# Nanobody substitutions at the TrbA interface

The target is conjugal transfer protein TrbA from Megamonas.

Target sequence: MTIKYNICEKRHEKKMTQKQLAMRAGISTAMVSFIENDKRQPTFLVIASIAKALNVKLDELVEIKDNYHYFRQ

Starting nanobody, numbered sequentially along its chain: QVQLVESGGGLVQAGGSLRLSCAASGFSISSNRMHWYRQAPGKEREWVAAITPSGGTTHYADSVKGRFTISRDNAKNTVYLQMNSLKPEDTAVYYCNVNILLGEDDDEDYWGQGTQVTVSA

Structure prediction before any mutation:
């Protein structure tokens, strides 16, 4: 089980730079960059702050990648 | 100094394909997320695609998903955009971009000169 964070796609849909997102979410620009680069896993509070800053629902940002999805349906 | 040079643009018929290249110098793409943007006449510049430093994750704008593929060749310090099933609305100048962290809250965007893609009906 892995988690894909769709922050890069949603940020661009909102025409927001990483710096602008960081400012709105109350985190550093480096933190946003590390999360988007798959170099750091966000805490729940951090991902929730990002969702609020982007004005999107949390389930729009978090995609659960399940290695056994072939067995569903 | 950071430089990005795009190439590979041209005139192509709808349904055709082109492969764009972005040759980077002055930094290593292996440490940086790379982007493609485009700008059509009279419109704002629009994000197209991104690739993580490792190349393990790619991202695309909805308008190009399934048709465009971003890739990288770290040995050549070059990023590519494979564009398939081209449409007239893909007509634009395509730009390569990198955002480089300078500090905790400091960063800089670098852009290439762009390469023209024209898709005829």
């Amino acid at each position: 089980m892995t988690i894909k964070y769709n922050i890069c796609e949603k940020r661009h849909e909102k025409k927001m730079t990483q710096k602008q997102l960081a400012m709105r979410a109350g985190i550093s620009t480096a933190m946003v960059s590390f999360i988007e680069n798959d170099k750091r896993q966000p805490t729940f509070l951090v991902i929730a702050s990002i969702a609020k800053a982007l004005n999107v629902k949390l389930d729009e940002l978090v995609e659960i990648k399940d290695n056994y999805h072939y067995f569903r349906q | 100094q950071v430089q990005l040079v795009e190439s590979g643009g041209g005139l192509v018929q709808a349904g055709g394909s082109l492969r764009l290249s972005c040759a980077a110098s002055g930094f290593s793409i292996s440490s940086n997320r790379m982007h493609w943007y485009r700008q059509a006449p009279g419109k704002e510049r629009e994000w197209v695609a991104a690739i993580t430093p490792s190349g393990g994750t790619t991202h695309y704008a909805d308008s190009v998903k399934g048709r465009f593929t971003i890739s990288r060749d770290n040995a050549k310090n070059t990023v590519y955009l494979q564009m398939n099933s081209l449409k007239p609305e893909d007509t634009a100048v395509y730009y390569c971009n990198v955002n480089i962290l300078l500090g905790e809250d400091d960063d800089e965007d670098y852009w290439g000169q762009g390469t023209q893609v024209t898709v005829s009906a």

Every structure and outcome here reflects a computed view of the interface rather than a laboratory measurement.

## CDR2 and CDR3

Is it correct to say that the A50→F variant, altered in CDR2, outperforms the starting design in predicted binding?

No, it underperforms. The binder's A50 only grazes target C8, and with phenylalanine there the complex has no reliable pose. A large ring may not fit so close to the target helix.

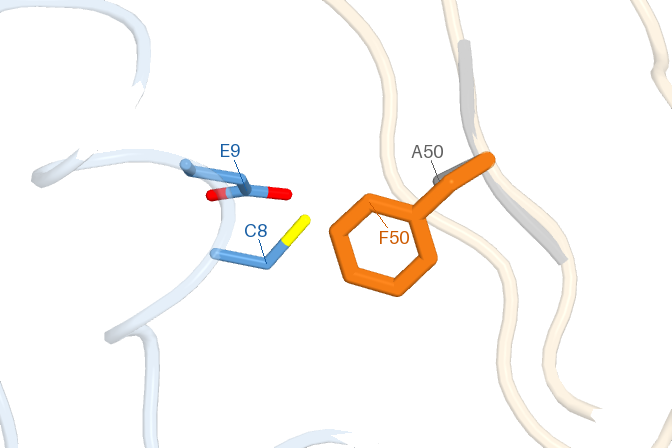
A50→F is overlaid on the earlier design's pose near target C8 and E9, with the old side chain gray, the new one orange and target residues blue. Here and below, any dashes link polar atoms that lie close in one sampled model; the text counts only contacts that most of the models share.

Can you tell whether L101→R/D107→S, both in CDR3, affects how the nanobody binds?

It doesn't appear to: predicted binding is about the same, so the starting design stays. L101 rests against target T29, A30 and S33, whereas arginine keeps only A30. Serine loses D107's faint contact with target K19 and T29. Elsewhere, gains such as a backbone hydrogen bond from binder T58 to target K4 may offset losses such as binder R33's bond to target Q18.

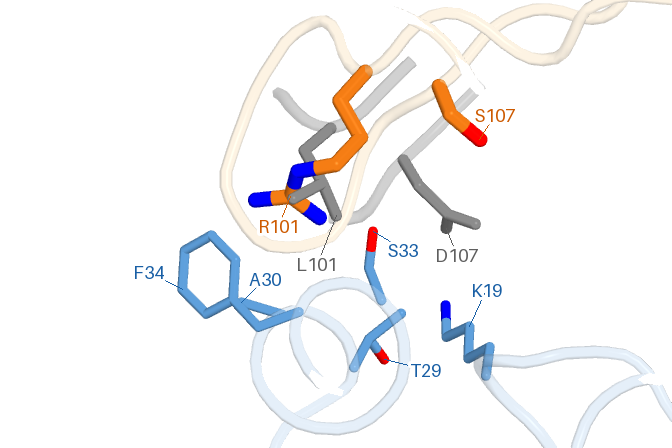
L101→R/D107→S is shown with target K19, T29, A30 and S33.

Does P53→T/D105→P, spanning CDR2 and CDR3, reduce the binder's predicted affinity?

Yes, it reduces it. In the starting design, P53 leans on target N37, while D105 lies against target S28 and hydrogen-bonds to the backbone of T29. The variant cannot be placed with confidence. Removing one proline and adding another could reshape both loops, but their effects cannot be separated.

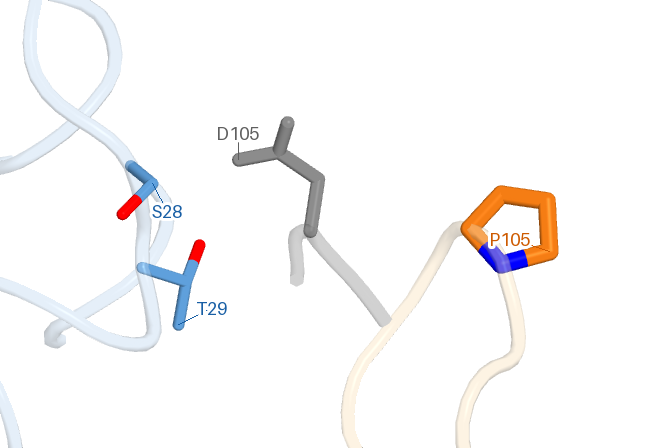
D105→P is overlaid on the earlier design's pose beside target S28 and T29.

Would you expect T52→L/D105→T, in the same loops, to outperform the starting design?

It is predicted to underperform, and no dependable pose emerges. The small T52 normally sits against target N37, where leucine may be too bulky. Threonine at binder position 105 also removes the carboxylate near target S28 and T29, so either substitution could be responsible.

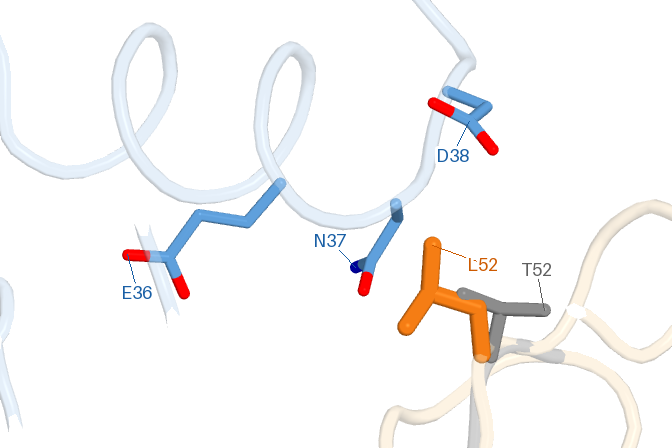
T52→L is shown with target E36, N37 and D38.

## Around target N37 and D38

Does R33→Q/G55→L, in CDR1 and CDR2, affect binding?

It seems to: predicted binding improves, and this becomes the best design so far. R33 forms a salt bridge with target E36 and hydrogen-bonds to Q18 and N37, but it also sits near the target's positive R11. Neutral glutamine hydrogen-bonds to E36 and N37 without that repulsion.

Leucine settles against target D38, where glycine had no steady contact, although binder T57 loses its hydrogen bond to D38. Charge relief and added packing are both plausible reasons for the gain.

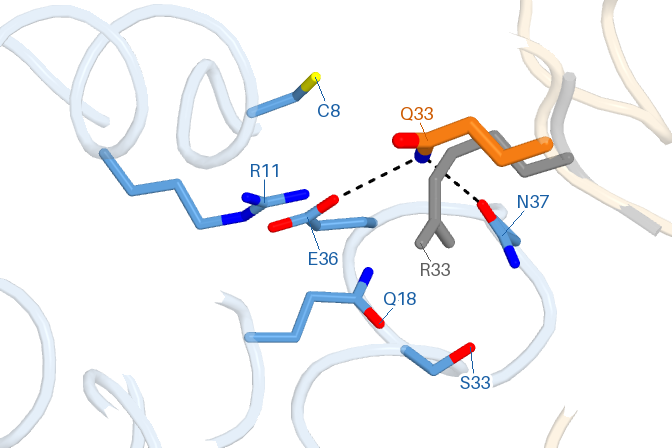
R33→Q is shown with target R11, Q18, E36 and N37.

Does P53→Y/S54→R, a pair of CDR2 neighbours, lower predicted affinity?

No, it raises it, and both substitutions are carried forward. Proline lay only against target N37, whereas tyrosine makes a backbone hydrogen bond to N37 and covers K39 as well. S54 merely brushed those residues, but the longer arginine hydrogen-bonds to the backbone of target D38. Together they seem to hold this target loop more fully.

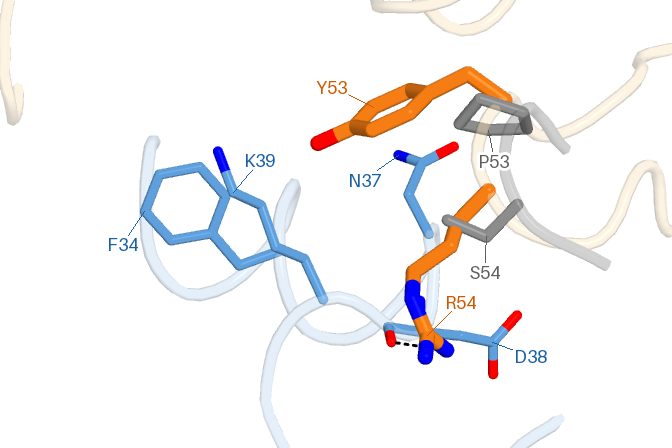
P53→Y/S54→R is shown with target N37, D38 and K39.

Is it fair to say that Q33→H/T52→Y, in CDR1 and CDR2, outperforms the best design so far?

No, its predicted binding is far weaker. Q33 hydrogen-bonds to target E36 and N37, and T52 also touches N37. With rings at both positions, the nanobody finds no convincing pose. Crowding around N37 would fit both this result and the earlier variant containing T52→L, though neither tests position 52 alone.

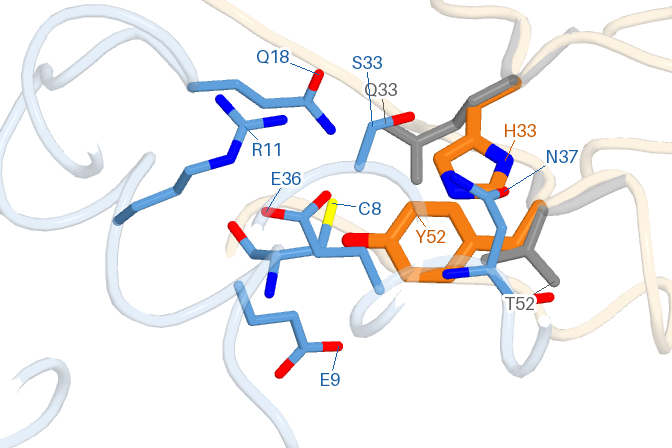
Q33→H/T52→Y is overlaid on the earlier design's pose near target R11, E36 and N37.

Can you say whether L55→N/T58→S, within CDR2, changes binding?

It seems to: predicted binding weakens. Asparagine stays against target D38, as leucine did, and even adds a hydrogen bond to it. Serine loses T58's slight touch on target E9. The contacts do not readily explain the decline, but a new hydrogen bond need not repay the cost of taking polar groups out of water.

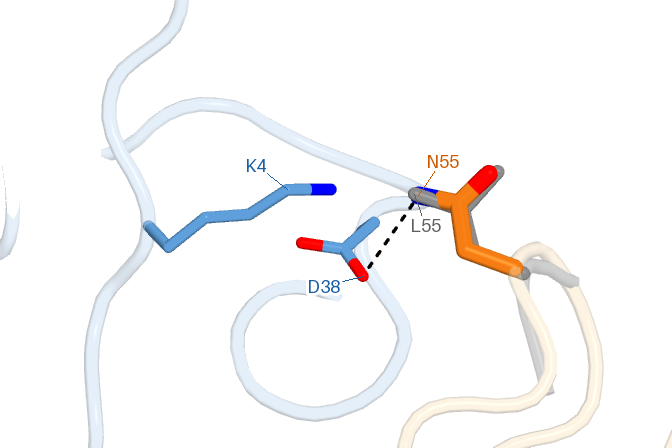
L55→N is shown with target K4 and D38.

Does A50→L/Y53→G, also in CDR2, reduce predicted affinity?

Yes, sharply, and the pose becomes uncertain. Leucine adds bulk where alanine just reaches target C8, echoing A50→F. Glycine removes the ring lying on target N37 and K39 and may loosen the loop. Either change, or both, could account for the loss.

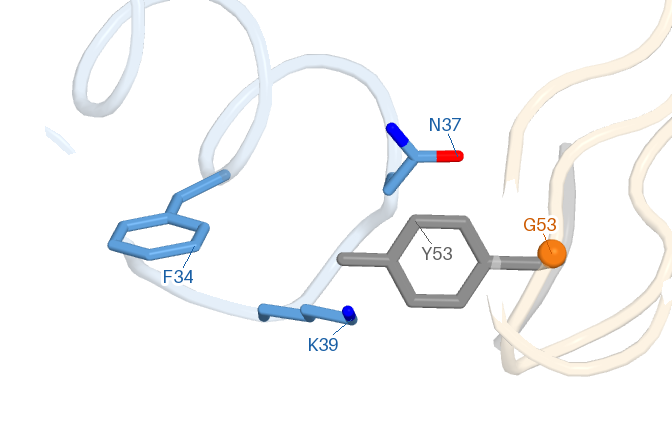
Y53→G is shown with target F34, N37 and K39.

Does the single CDR2 substitution Y53→V outperform the best design so far?

No, it is predicted to underperform by a wide margin. Valine keeps both the backbone hydrogen bond to target N37 and the packing against N37 and K39, so the contacts alone don't explain the drop. Tyrosine's broad, flat ring may cover these residues better than a short, branched side chain can.

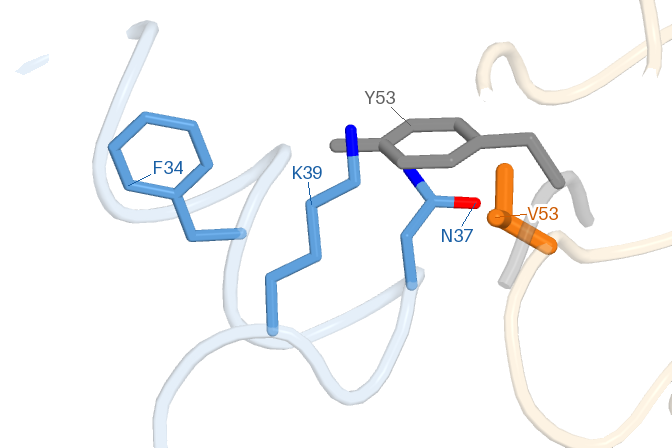
Y53→V is shown with target F34, N37 and K39.

Can you tell whether L55→D, in the same loop, affects binding?

It seems to: predicted binding weakens greatly. Aspartate gains a salt bridge with target K4, and binder T57 also hydrogen-bonds to K4. However, leucine's packing against target D38 gives way to a negative charge beside that acidic residue. Repulsion and lost packing probably outweigh the new bonds.

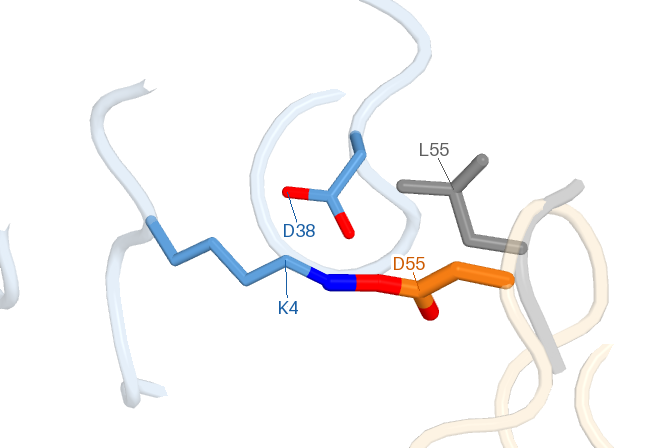
L55→D is shown with target K4 and D38.

Does Y53→L/D105→W, in CDR2 and CDR3, cost the binder predicted affinity?

Yes, a great deal, and the complex has no trustworthy pose. Leucine removes the aromatic ring from target N37 and K39. Tryptophan puts a bulky ring where aspartate meets target S28 and hydrogen-bonds to the T29 backbone. The valine result makes losing Y53 a likely contributor, leaving tryptophan's share unknown.

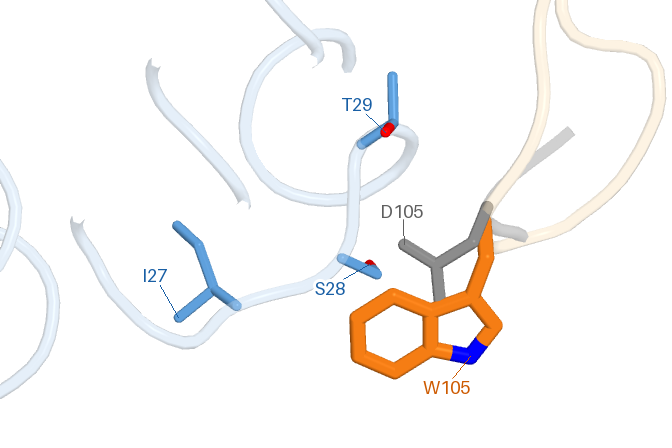
D105→W is shown with target I27, S28 and T29.

## Near target K4 and T29

Is it correct to say that the T57→F variant, altered in CDR2, outperforms the best design so far?

Yes, it is predicted to outperform it by a large margin, and it takes over as the reference. Threonine only skims target K4 and D38, whereas phenylalanine packs against both and reaches target K65. Lysines have long hydrocarbon stems, which can offer a ring a nonpolar surface despite their charged tips.

Binder T58 also gains a backbone hydrogen bond to target K4, and binder Q33 now nestles against target N37. Since this substitution is made alone, the improvement belongs to it.

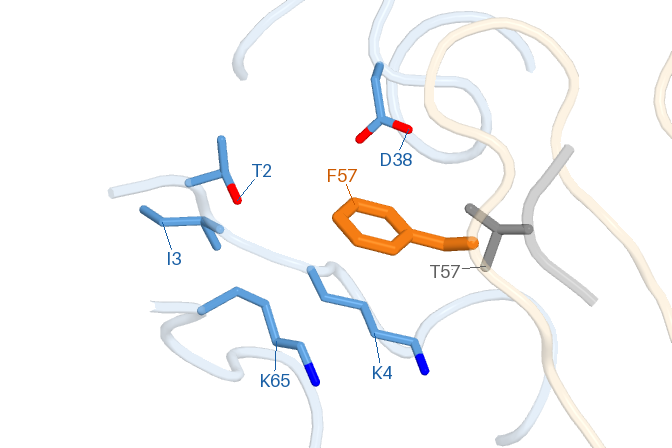
T57→F is shown with target K4, D38 and K65.

Does D107→T, in CDR3, make a difference to binding?

It doesn't appear to: the prediction is about level, so D107 stays. Aspartate lightly touches target K19 and T29, and threonine just brushes T29. Along with the earlier serine variant, this suggests that the position contributes little.

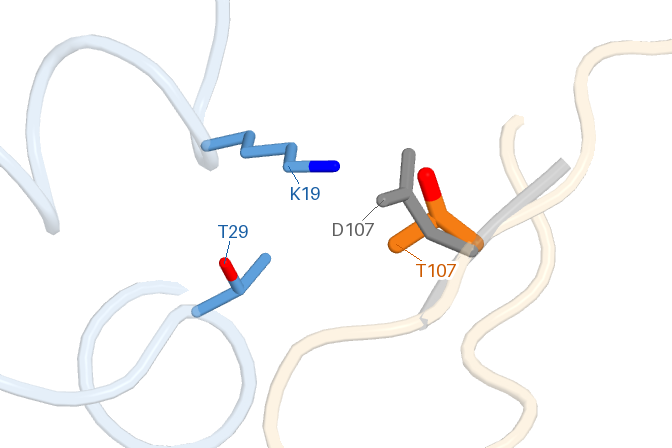
D107→T is shown with target K19 and T29.

Does R54→K/F57→L, within CDR2, reduce predicted affinity?

Yes, it reduces it substantially. R54 lies against target D38 and hydrogen-bonds to its backbone, while lysine makes only glancing contact with target N37, D38 and K39. Leucine scarcely reaches target K4 and D38 and loses F57's contact with target K65. Charge and nonpolar character are preserved, so shape and reach probably matter, though the two effects are not separated.

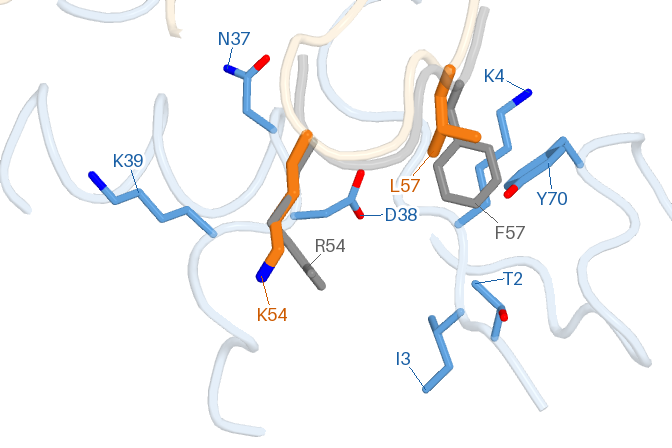
R54→K/F57→L is shown with target K4, N37, D38 and K39.

Would you expect T58→S/H59→T, also in CDR2, to outperform the best design so far?

It is predicted to fall far short. Serine loses T58's backbone hydrogen bond to target K4. H59 packs against target C8 and E9 and hydrogen-bonds to E9, while the shorter threonine only grazes this surface. The binder's framework W47 also loses contact with E9, suggesting that the whole patch loosens.

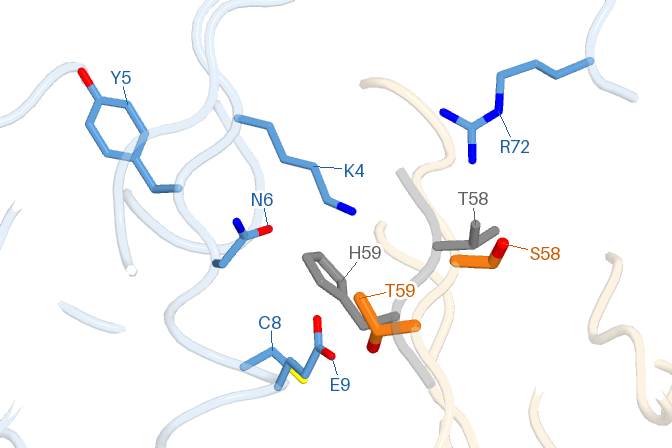
T58→S/H59→T is shown with target K4, C8 and E9.

## What TrbA asks of a binder

The best design overall carries R33→Q/P53→Y/S54→R/G55→L/T57→F. Its modelled interface is confident, and its predicted binding is far better than that of the starting design.

Final sequence: QVQLVESGGGLVQAGGSLRLSCAASGFSISSNQMHWYRQAPGKEREWVAAITYRLGFTHYADSVKGRFTISRDNAKNTVYLQMNSLKPEDTAVYYCNVNILLGEDDDEDYWGQGTQVTVSA

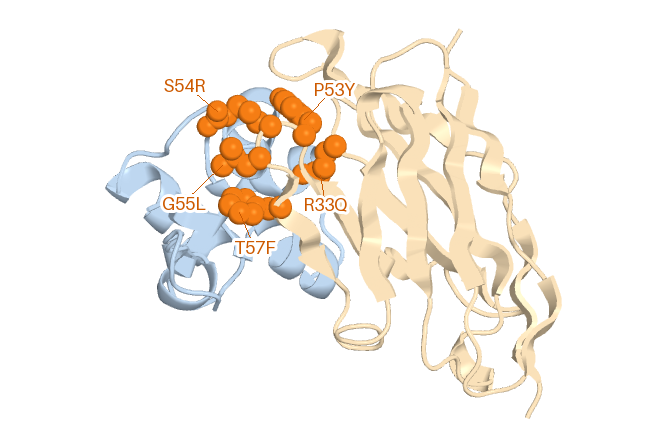
The final complex shows the target in pale blue and the binder in pale orange, with side chains that differ from the start as orange spheres.

The predictions favor a CDR2 that covers the target's N37–K39 stretch and reaches K4. The clearest evidence supports aromatic rings at binder positions 53, against target N37 and K39, and 57, against target K4, D38 and K65. Nonpolar leucine at 55 is preferred to aspartate beside target D38. Paired substitutions suggest arginine at 54 for the D38 backbone, neutral glutamine at 33 for target E36 and N37, and keeping T58 and H59 against target K4, C8 and E9.

In the framework, binder Y37 and W47 meet target H12, and binder K65 forms a salt bridge with target E9, though none is varied here. In CDR3, L101 covers target T29, A30, S33 and F34, while E104 and D105 hydrogen-bond along target S28–A30. Binder position 107 appears tolerant.

The predictions argue against added bulk at binder position 50, smaller side chains at 53 or 57, and negative charge next to target D38. More tentatively, they favor leaving the small T52 and the acidic D105 in place, since every variant altering them fares worse, though always alongside another substitution.